User: My starting design is a nanobody against a polymerase beta nucleotidyltransferase domain-containing protein from the Bacteroidota/Chlorobiota group.

Target: MTKRKSEILSAITERLVKQFSPSKIYLFGSYAWGIPTKESDIDILILLSESIEPKARRAATAYKALRDFTDFPIDILVRTSEEFVPYSKVAATLHYKIANQGIVLYEE

Nanobody: QVQLVESGGGSVQPGESLRLSCQASGRISPFNNMAWYRQAPGKQRELVARIFALNITMYGDSAWGRFTISRDNTRNTVYLQMTSLNVEDTAVYYCNGRENPADPDRPNKQYWGRGTQVTVSS

Co-folded model of the target and the binder:
């Protein structure tokens, strides 16, 4: 992880924290458990304790909040604990892999 | 099991700098989530700075632009570089560490140091 990329991730994280007040933010994908290339997505999961909005609207809000970050492709998932925790126990799912091999970028 | 030991506090004049250190005993890299908090007399403890995995940093409002958190994983040490100190920075500064597990069901125990006094007086 380069110093410039760490600074950009800090700025992204701060903005997402302000937008969502999340319980956690995870990094997943190649930056967490693989070999990233210059073209690799930065994969982020935002964990909320609760939400009254559907998943698609939460994701749209996140992408809108980050639209001026153009240096890297960013993939964003926004999940509540009820949506994440049960599937984090199911082997061969993405949520399981995040809960076992993900990197926690932020915790409240 | 794990102890956090702060050092580097002391008395300084306004405008001067100090560097605080917090060394974690036990494991080589025990915490992905380290923080400095402070508590001034008569005030609640407040966040000064946090550092997470991949050196993601966040700052409290009072510290932004003046203080820098960093870490040296080879020494299990987190630093707080404080510059442009003023009398309002007088407080006990506490080191905080958390394992920060990815598993949401795993408890994330907090560990606190005993604190180090910083006094800024004209």
């Amino acid at each position: 992880m380069t110093k410039r990329k760490s600074e950009i991730l800090s700025a992204i994280t701060e903005r997402l924290v302000k937008q969502f007040s999340p319980s956690k933010i995870y990094l997943f994908g190649s930056y967490a458990w693989g070999i990233p290339t210059k073209e690799s997505d930065i994969d982020i999961l935002i964990l909320l304790s609760e939400s009254i909005e559907p998943k698609a609207r939460r994701a749209a809000t996140a992408y809108k909040a980050l639209r001026d970050f153009t240096d890297f492709p960013i993939d964003i998932l926004v999940r509540t604990s009820e949506e994440f925790v049960p599937y984090s126990k199911v082997a061969a799912t993405l949520h399981y892999k995040i809960a076992n091999q993900g990197i926690v970028l932020y915790e409240e | 099991q794990v102890q956090l030991v702060e050092s580097g506090g002391g008395s300084v004049q306004p405008g001067e700098s100090l560097r605080l250190s917090c060394q974690a005993s036990g494991r080589i890299s025990p915490f992905n989530n380290m923080a400095w908090y402070r508590q001034a007399p008569g005030k609640q403890r407040e966040l000064v700075a946090r550092i997470f995995a991949l050196n993601i940093t966040m700052y409290g409002d009072s510290a932004w632009g003046r203080f820098t958190i960093s870490r040296d994983n080879t020494r299990n040490t987190v630093y707080l570089q404080m510059t442009s100190l003023n009398v309002e920075d007088t407080a006990v500064y506490y080191c905080n560490g958390r394992e920060n597990p990815a598993d949401p069901d795993r408890p994330n125990k907090q560990y606190w140091g005993r604190g180090t006094q910083v006094t800024v007086s004209s």

How does it sit?

Reply: All structures and effects here come from comparing predicted complexes, not from measurement. Numbering is sequential along each chain.

In the binder's CDR2, F52 rests on target strand residues L105, Y106 and E107, and L54 on I103. Binder I56, T57 and M58 follow the target helix spanning S6 to V17. CDR3 reaches target K24, Y26, F84, V85, K89 and A99, while binder N33, R50 and N108 hydrogen-bond to target E107.

User: In the model, does D105S tighten or loosen the complex?

Reply: D105, in CDR3, forms a salt bridge with target K89. The mutation tightens the modelled complex and enters the working design. Serine only grazes K89, while binder P104 trades target V85 for L47 and binder N100 loses its hydrogen bond to target V104. The loop may settle better without the bridge.

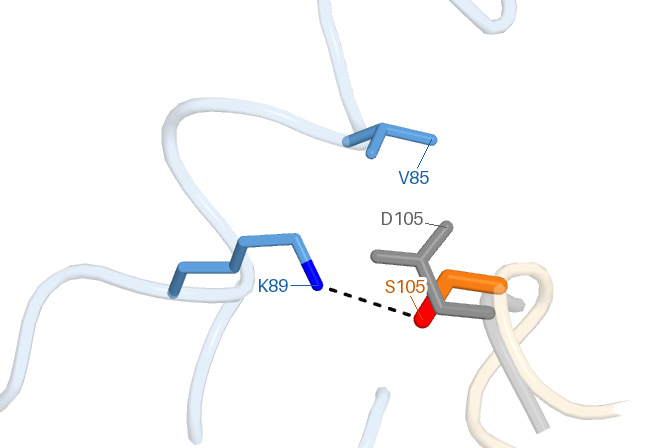
D105S near target V85 and K89, with the old side chain gray, the new one orange and target residues blue. Each close-up shows one of several predicted models, with close polar atoms joined by dashes; the text goes by what most predictions agree on, which may be fewer bonds.

User: Could N100R boost affinity?

Reply: Binder N100, in CDR3, lies against target V104 and E107. Arginine is predicted to reduce binding sharply. No reliable pose emerges, perhaps because the loop cannot accommodate a long, charged side chain.

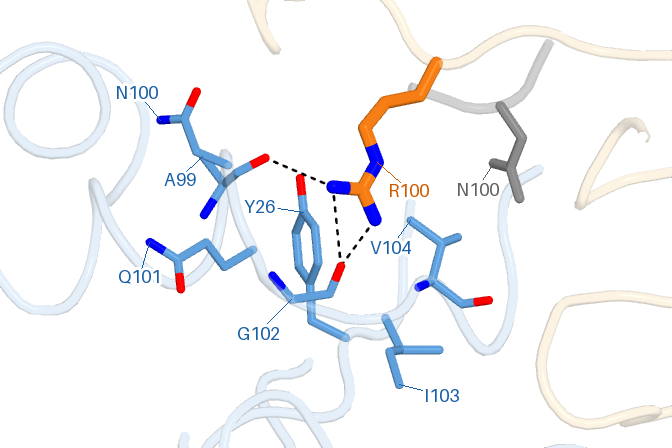
Binder N100R near target Y26, A99 and V104.

User: Does F52L retain, exceed or fall short of the working design's binding?

Reply: F52 now rests on target L105 and Y106. The variant's predicted binding falls far short. Leucine touches both, but binder R50 and R98 lose their bonds to target E107. A flat aromatic ring probably seats on this strand better than a branched chain.

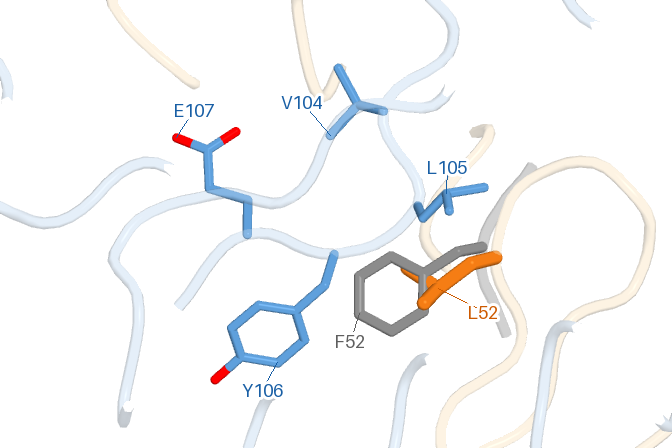
F52L beside target L105, Y106 and E107.

User: Is F52Y, at that same contact, a stronger or weaker binder?

Reply: Weaker, in the prediction. Tyrosine keeps the packing and adds contact with target E107, including a hydrogen bond to its backbone. However, binder R50 and R98 again let go of E107, so the hydroxyl may disturb its polar neighbours.

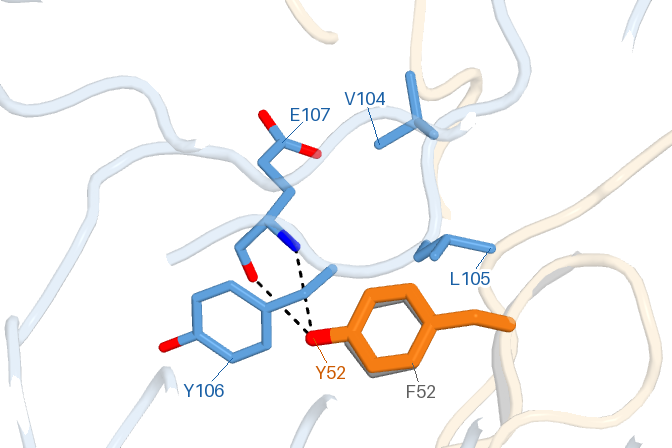
F52Y beside target L105, Y106 and E107.

User: Does L54H tighten or loosen the complex?

Reply: L54 touches target I103, and its backbone hydrogen-bonds to target S6. Histidine greatly loosens the modelled complex, leaving its placement uncertain. A polar ring probably suits this hydrophobic spot poorly.

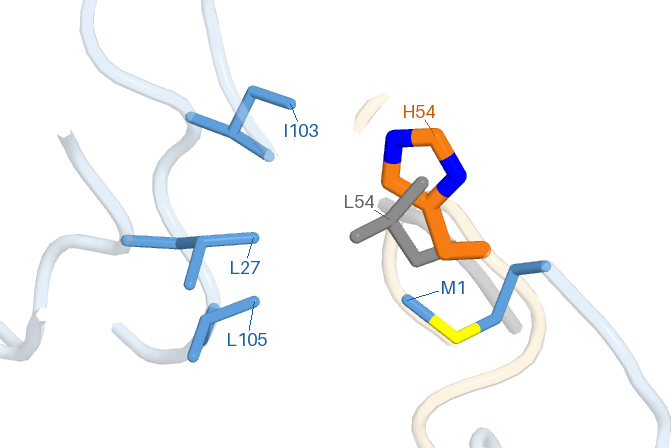
L54H, overlaid on the earlier design's pose, near target M1, L27, I103 and L105.

User: Could N108R improve binding?

Reply: N108, in CDR3, hydrogen-bonds to target E107. Predicted binding drops steeply with arginine, and there is no dependable pose. A positive charge beside glutamate looks attractive, but arginine may be too long for the space.

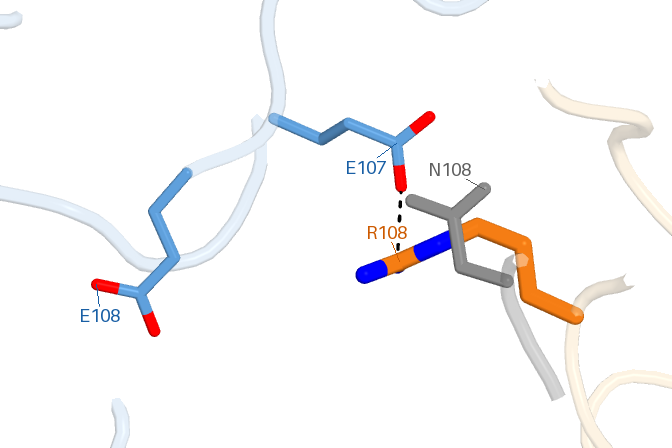
N108R near target E107 and E108.

User: Does R50N match, exceed or trail the working design?

Reply: R50, in CDR2, hydrogen-bonds to the backbone of target E107. The variant exceeds the working design in predicted binding and replaces it. Asparagine makes no lasting target contact, but binder N100 gains a hydrogen bond to target K24. Removing a bulky charge may let CDR3 seat better.

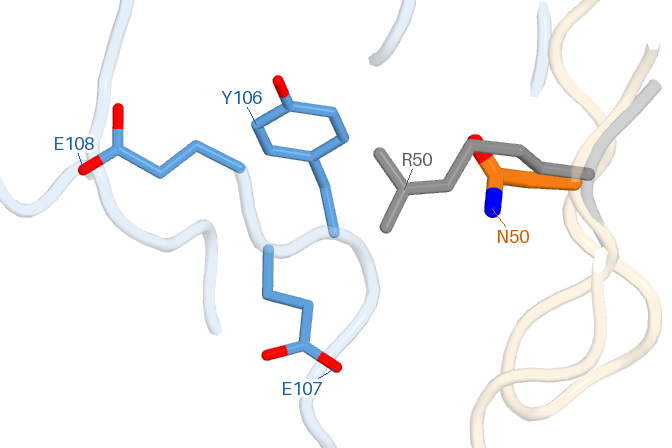
R50N near target Y106, E107 and E108.

User: Is the E99L variant stronger or weaker?

Reply: Binder E99, in CDR3, has no stable contact with the target. The variant is predicted to be weaker. Leucine has none either, yet binder N100 loses its bond to target K24, suggesting an indirect effect on loop shape.

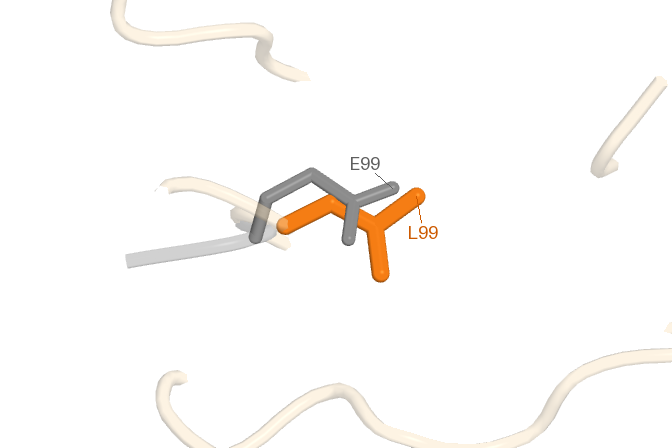
E99L, with no target residue close enough to draw.

User: With R50N in place, does N100R tighten or loosen the complex?

Reply: Binder N100 now bonds to target K24 and touches V104 and E107. The modelled complex loosens greatly. Arginine keeps V104 and hydrogen-bonds to the backbone of target G102, but binder P101 and A102 lose their hold on target K24, Y26 and A99. The longer side chain seems to displace the loop.

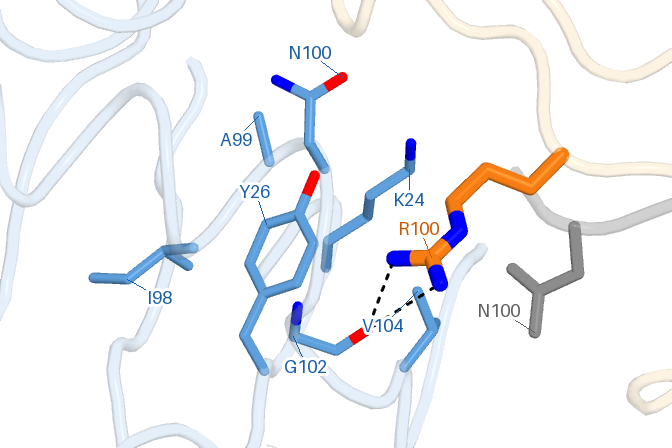
Binder N100R near target K24, Y26, G102 and V104.

User: Could P101V raise affinity?

Reply: P101, in CDR3, hydrogen-bonds through its backbone to target K24. Valine is expected to reduce binding. That bond survives, but binder N100 loses target K24 and E107. Proline's rigidity may hold its neighbour in position.

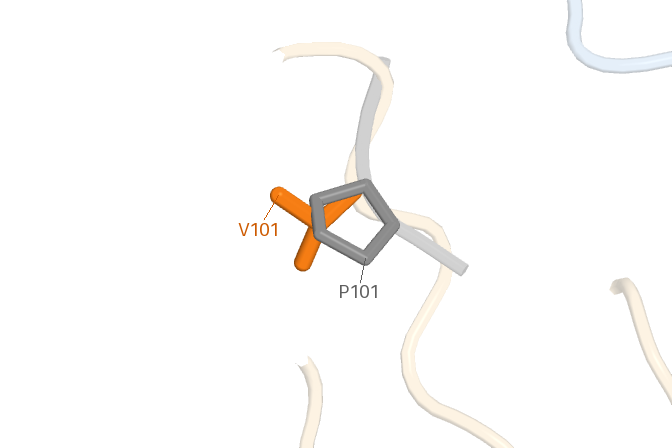
P101V, with no target residue close enough to draw.

User: Does F52N retain, exceed or fall short of current binding?

Reply: F52 still covers target L105 and Y106. Computed binding falls far short, with no trustworthy pose. A small amide presumably cannot replace the ring's broad nonpolar face.

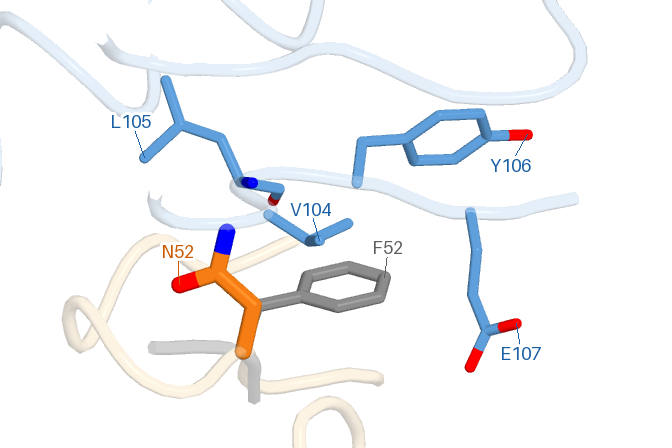
F52N, overlaid on the earlier design's pose, near target L105 and Y106.

User: Is N100A stronger or weaker, given that asparagine contacts target K24, V104 and E107?

Reply: Much weaker, by prediction. Alanine only brushes E107, and binder P101 and A102 again lose target K24, Y26 and A99. Since both larger and smaller replacements do this, asparagine's size and hydrogen bonding probably anchor the loop.

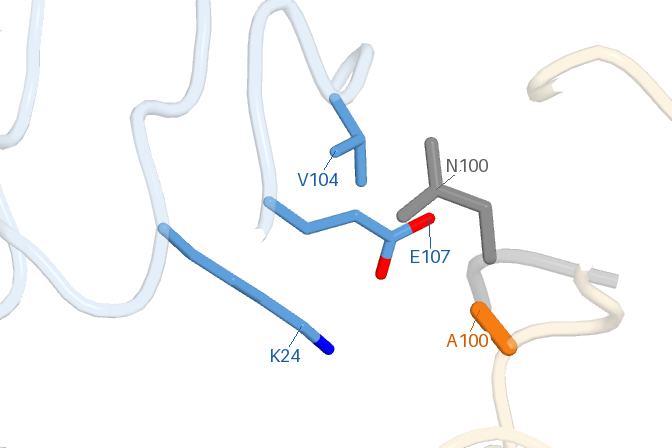
Binder N100A near target K24, V104 and E107.

User: Does P101L, at the backbone contact with target K24, tighten or loosen the complex?

Reply: It loosens the modelled complex. The backbone bond persists, while binder N100 gives up target K24 and E107 and bonds to the backbone of V104. As with valine, proline's constraint seems to be missed.

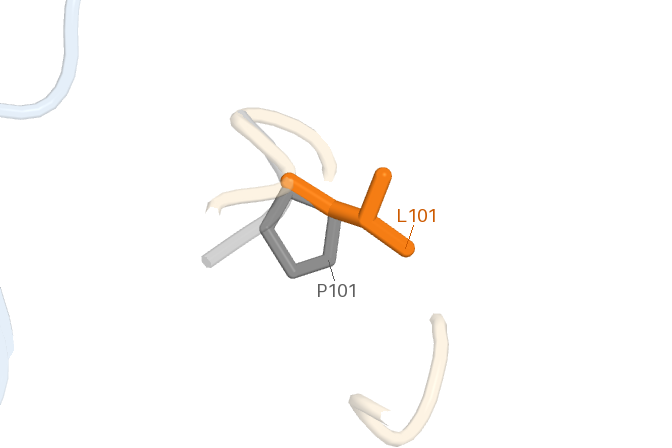
P101L, with no target residue close enough to draw.

User: Could I56V boost binding?

Reply: I56, in CDR2, nestles against target L9, S10, T13 and L105. Valine boosts predicted binding and joins the working design. It keeps those partners, while binder L54 gains target L9 and loses its backbone bond to S6. One less carbon may let CDR2 fit the helix more snugly.

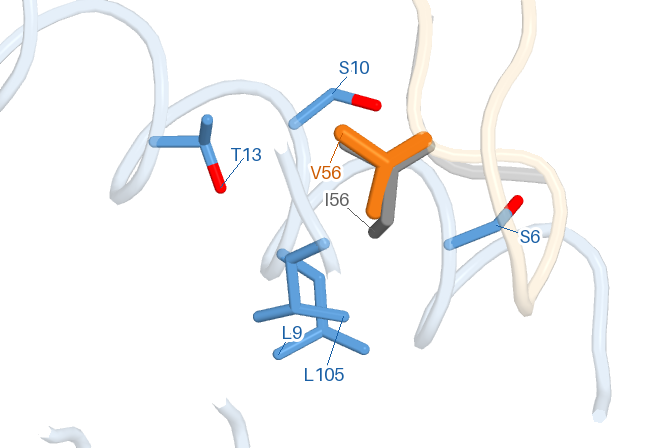
I56V among target L9, S10, T13 and L105.

User: Does P101E match, exceed or trail that design?

Reply: P101 still bonds through its backbone to target K24. The variant trails far behind in predicted binding and has no reliable pose. Despite the nearby lysine, glutamate may add a poorly placed charge to the cost of losing proline.

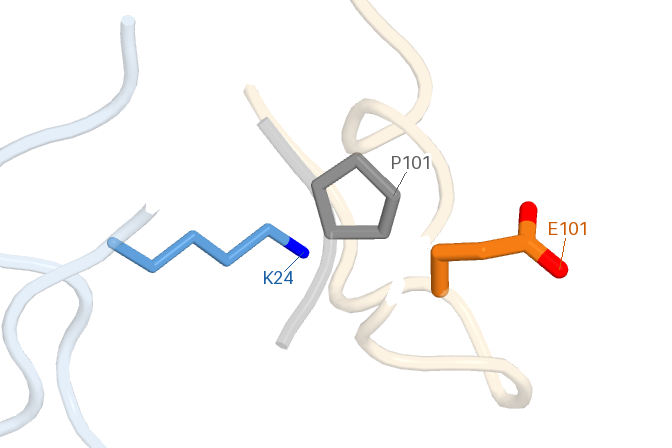
P101E near target K24.

User: Is the T57N variant stronger or weaker?

Reply: T57, in CDR2, makes a backbone hydrogen bond to target S10. The variant is predicted to be much weaker. That bond remains, but binder L54, V56 and N100 lose target L9, L105 and K24, respectively. Threonine's branched side chain may support the shape of CDR2.

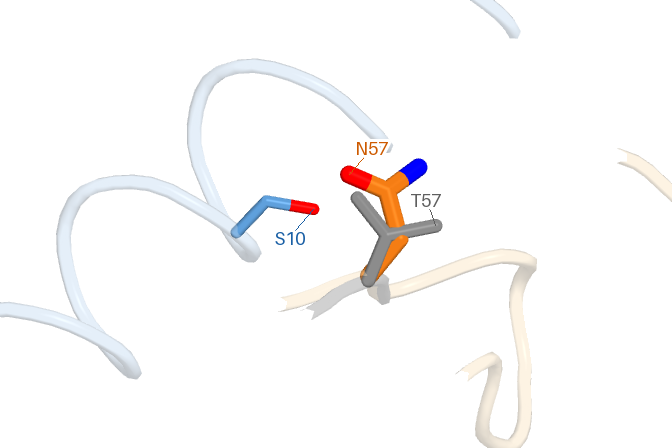
T57N near target S10.

User: Does L54G tighten or loosen the complex?

Reply: L54 now lies against target M1, L9 and I103. Glycine loosens the modelled complex greatly, and no clear pose remains. Together with histidine, this suggests a need for nonpolar bulk.

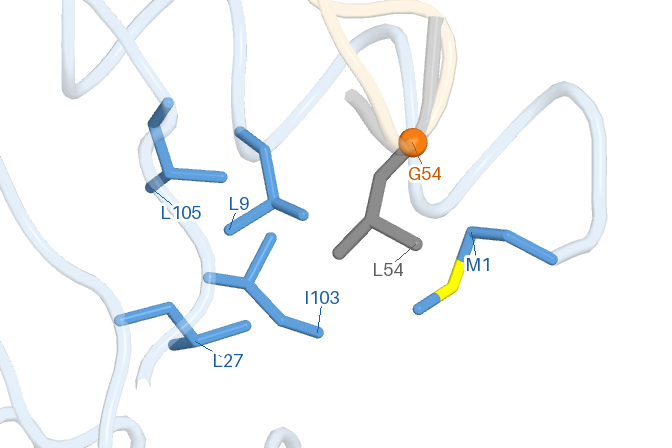
L54G, overlaid on the earlier design's pose, near target M1, L9 and I103.

User: Which design is best overall?

Reply: The one carrying D105S, R50N and I56V. Its predicted binding is far better than the starting design's, and its interface is modelled with confidence.

Sequence: QVQLVESGGGSVQPGESLRLSCQASGRISPFNNMAWYRQAPGKQRELVANIFALNVTMYGDSAWGRFTISRDNTRNTVYLQMTSLNVEDTAVYYCNGRENPADPSRPNKQYWGRGTQVTVSS

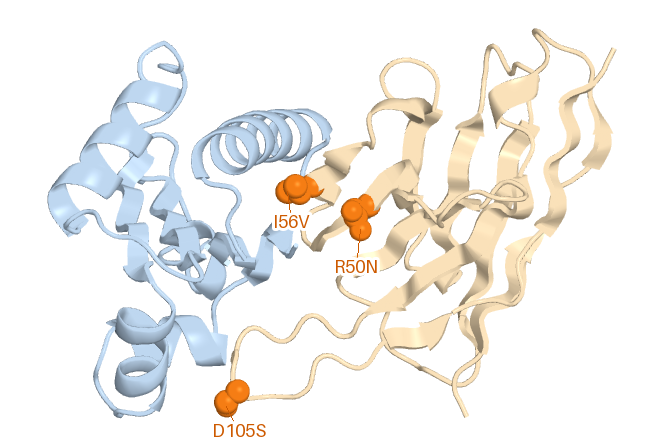
The final complex, with the target pale blue, the binder pale orange and the side chains changed by D105S, R50N and I56V as orange spheres.

User: What does this target want from a binder?

Reply: The predictions favor a hydrophobic CDR2 face: phenylalanine at 52 on target L105 and Y106, leucine at 54 against M1, L9 and I103, and compact valine at 56 on the helix, with threonine beside it. In CDR3 they favor N100 and P101, which appear to position backbone bonds to target K24 and Y26, and N108 facing target E107. Binder N33, M58, R98 and A102 to P104 also make contacts, but no variant tests them.

Small polar residues are preferred over the original charges at binder positions 50 and 105, even at the cost of direct bonds. The predictions argue against arginine at 100 or 108, alanine at 100, leucine at 99, replacing proline at 101, and smaller or more polar side chains at 52 and 54.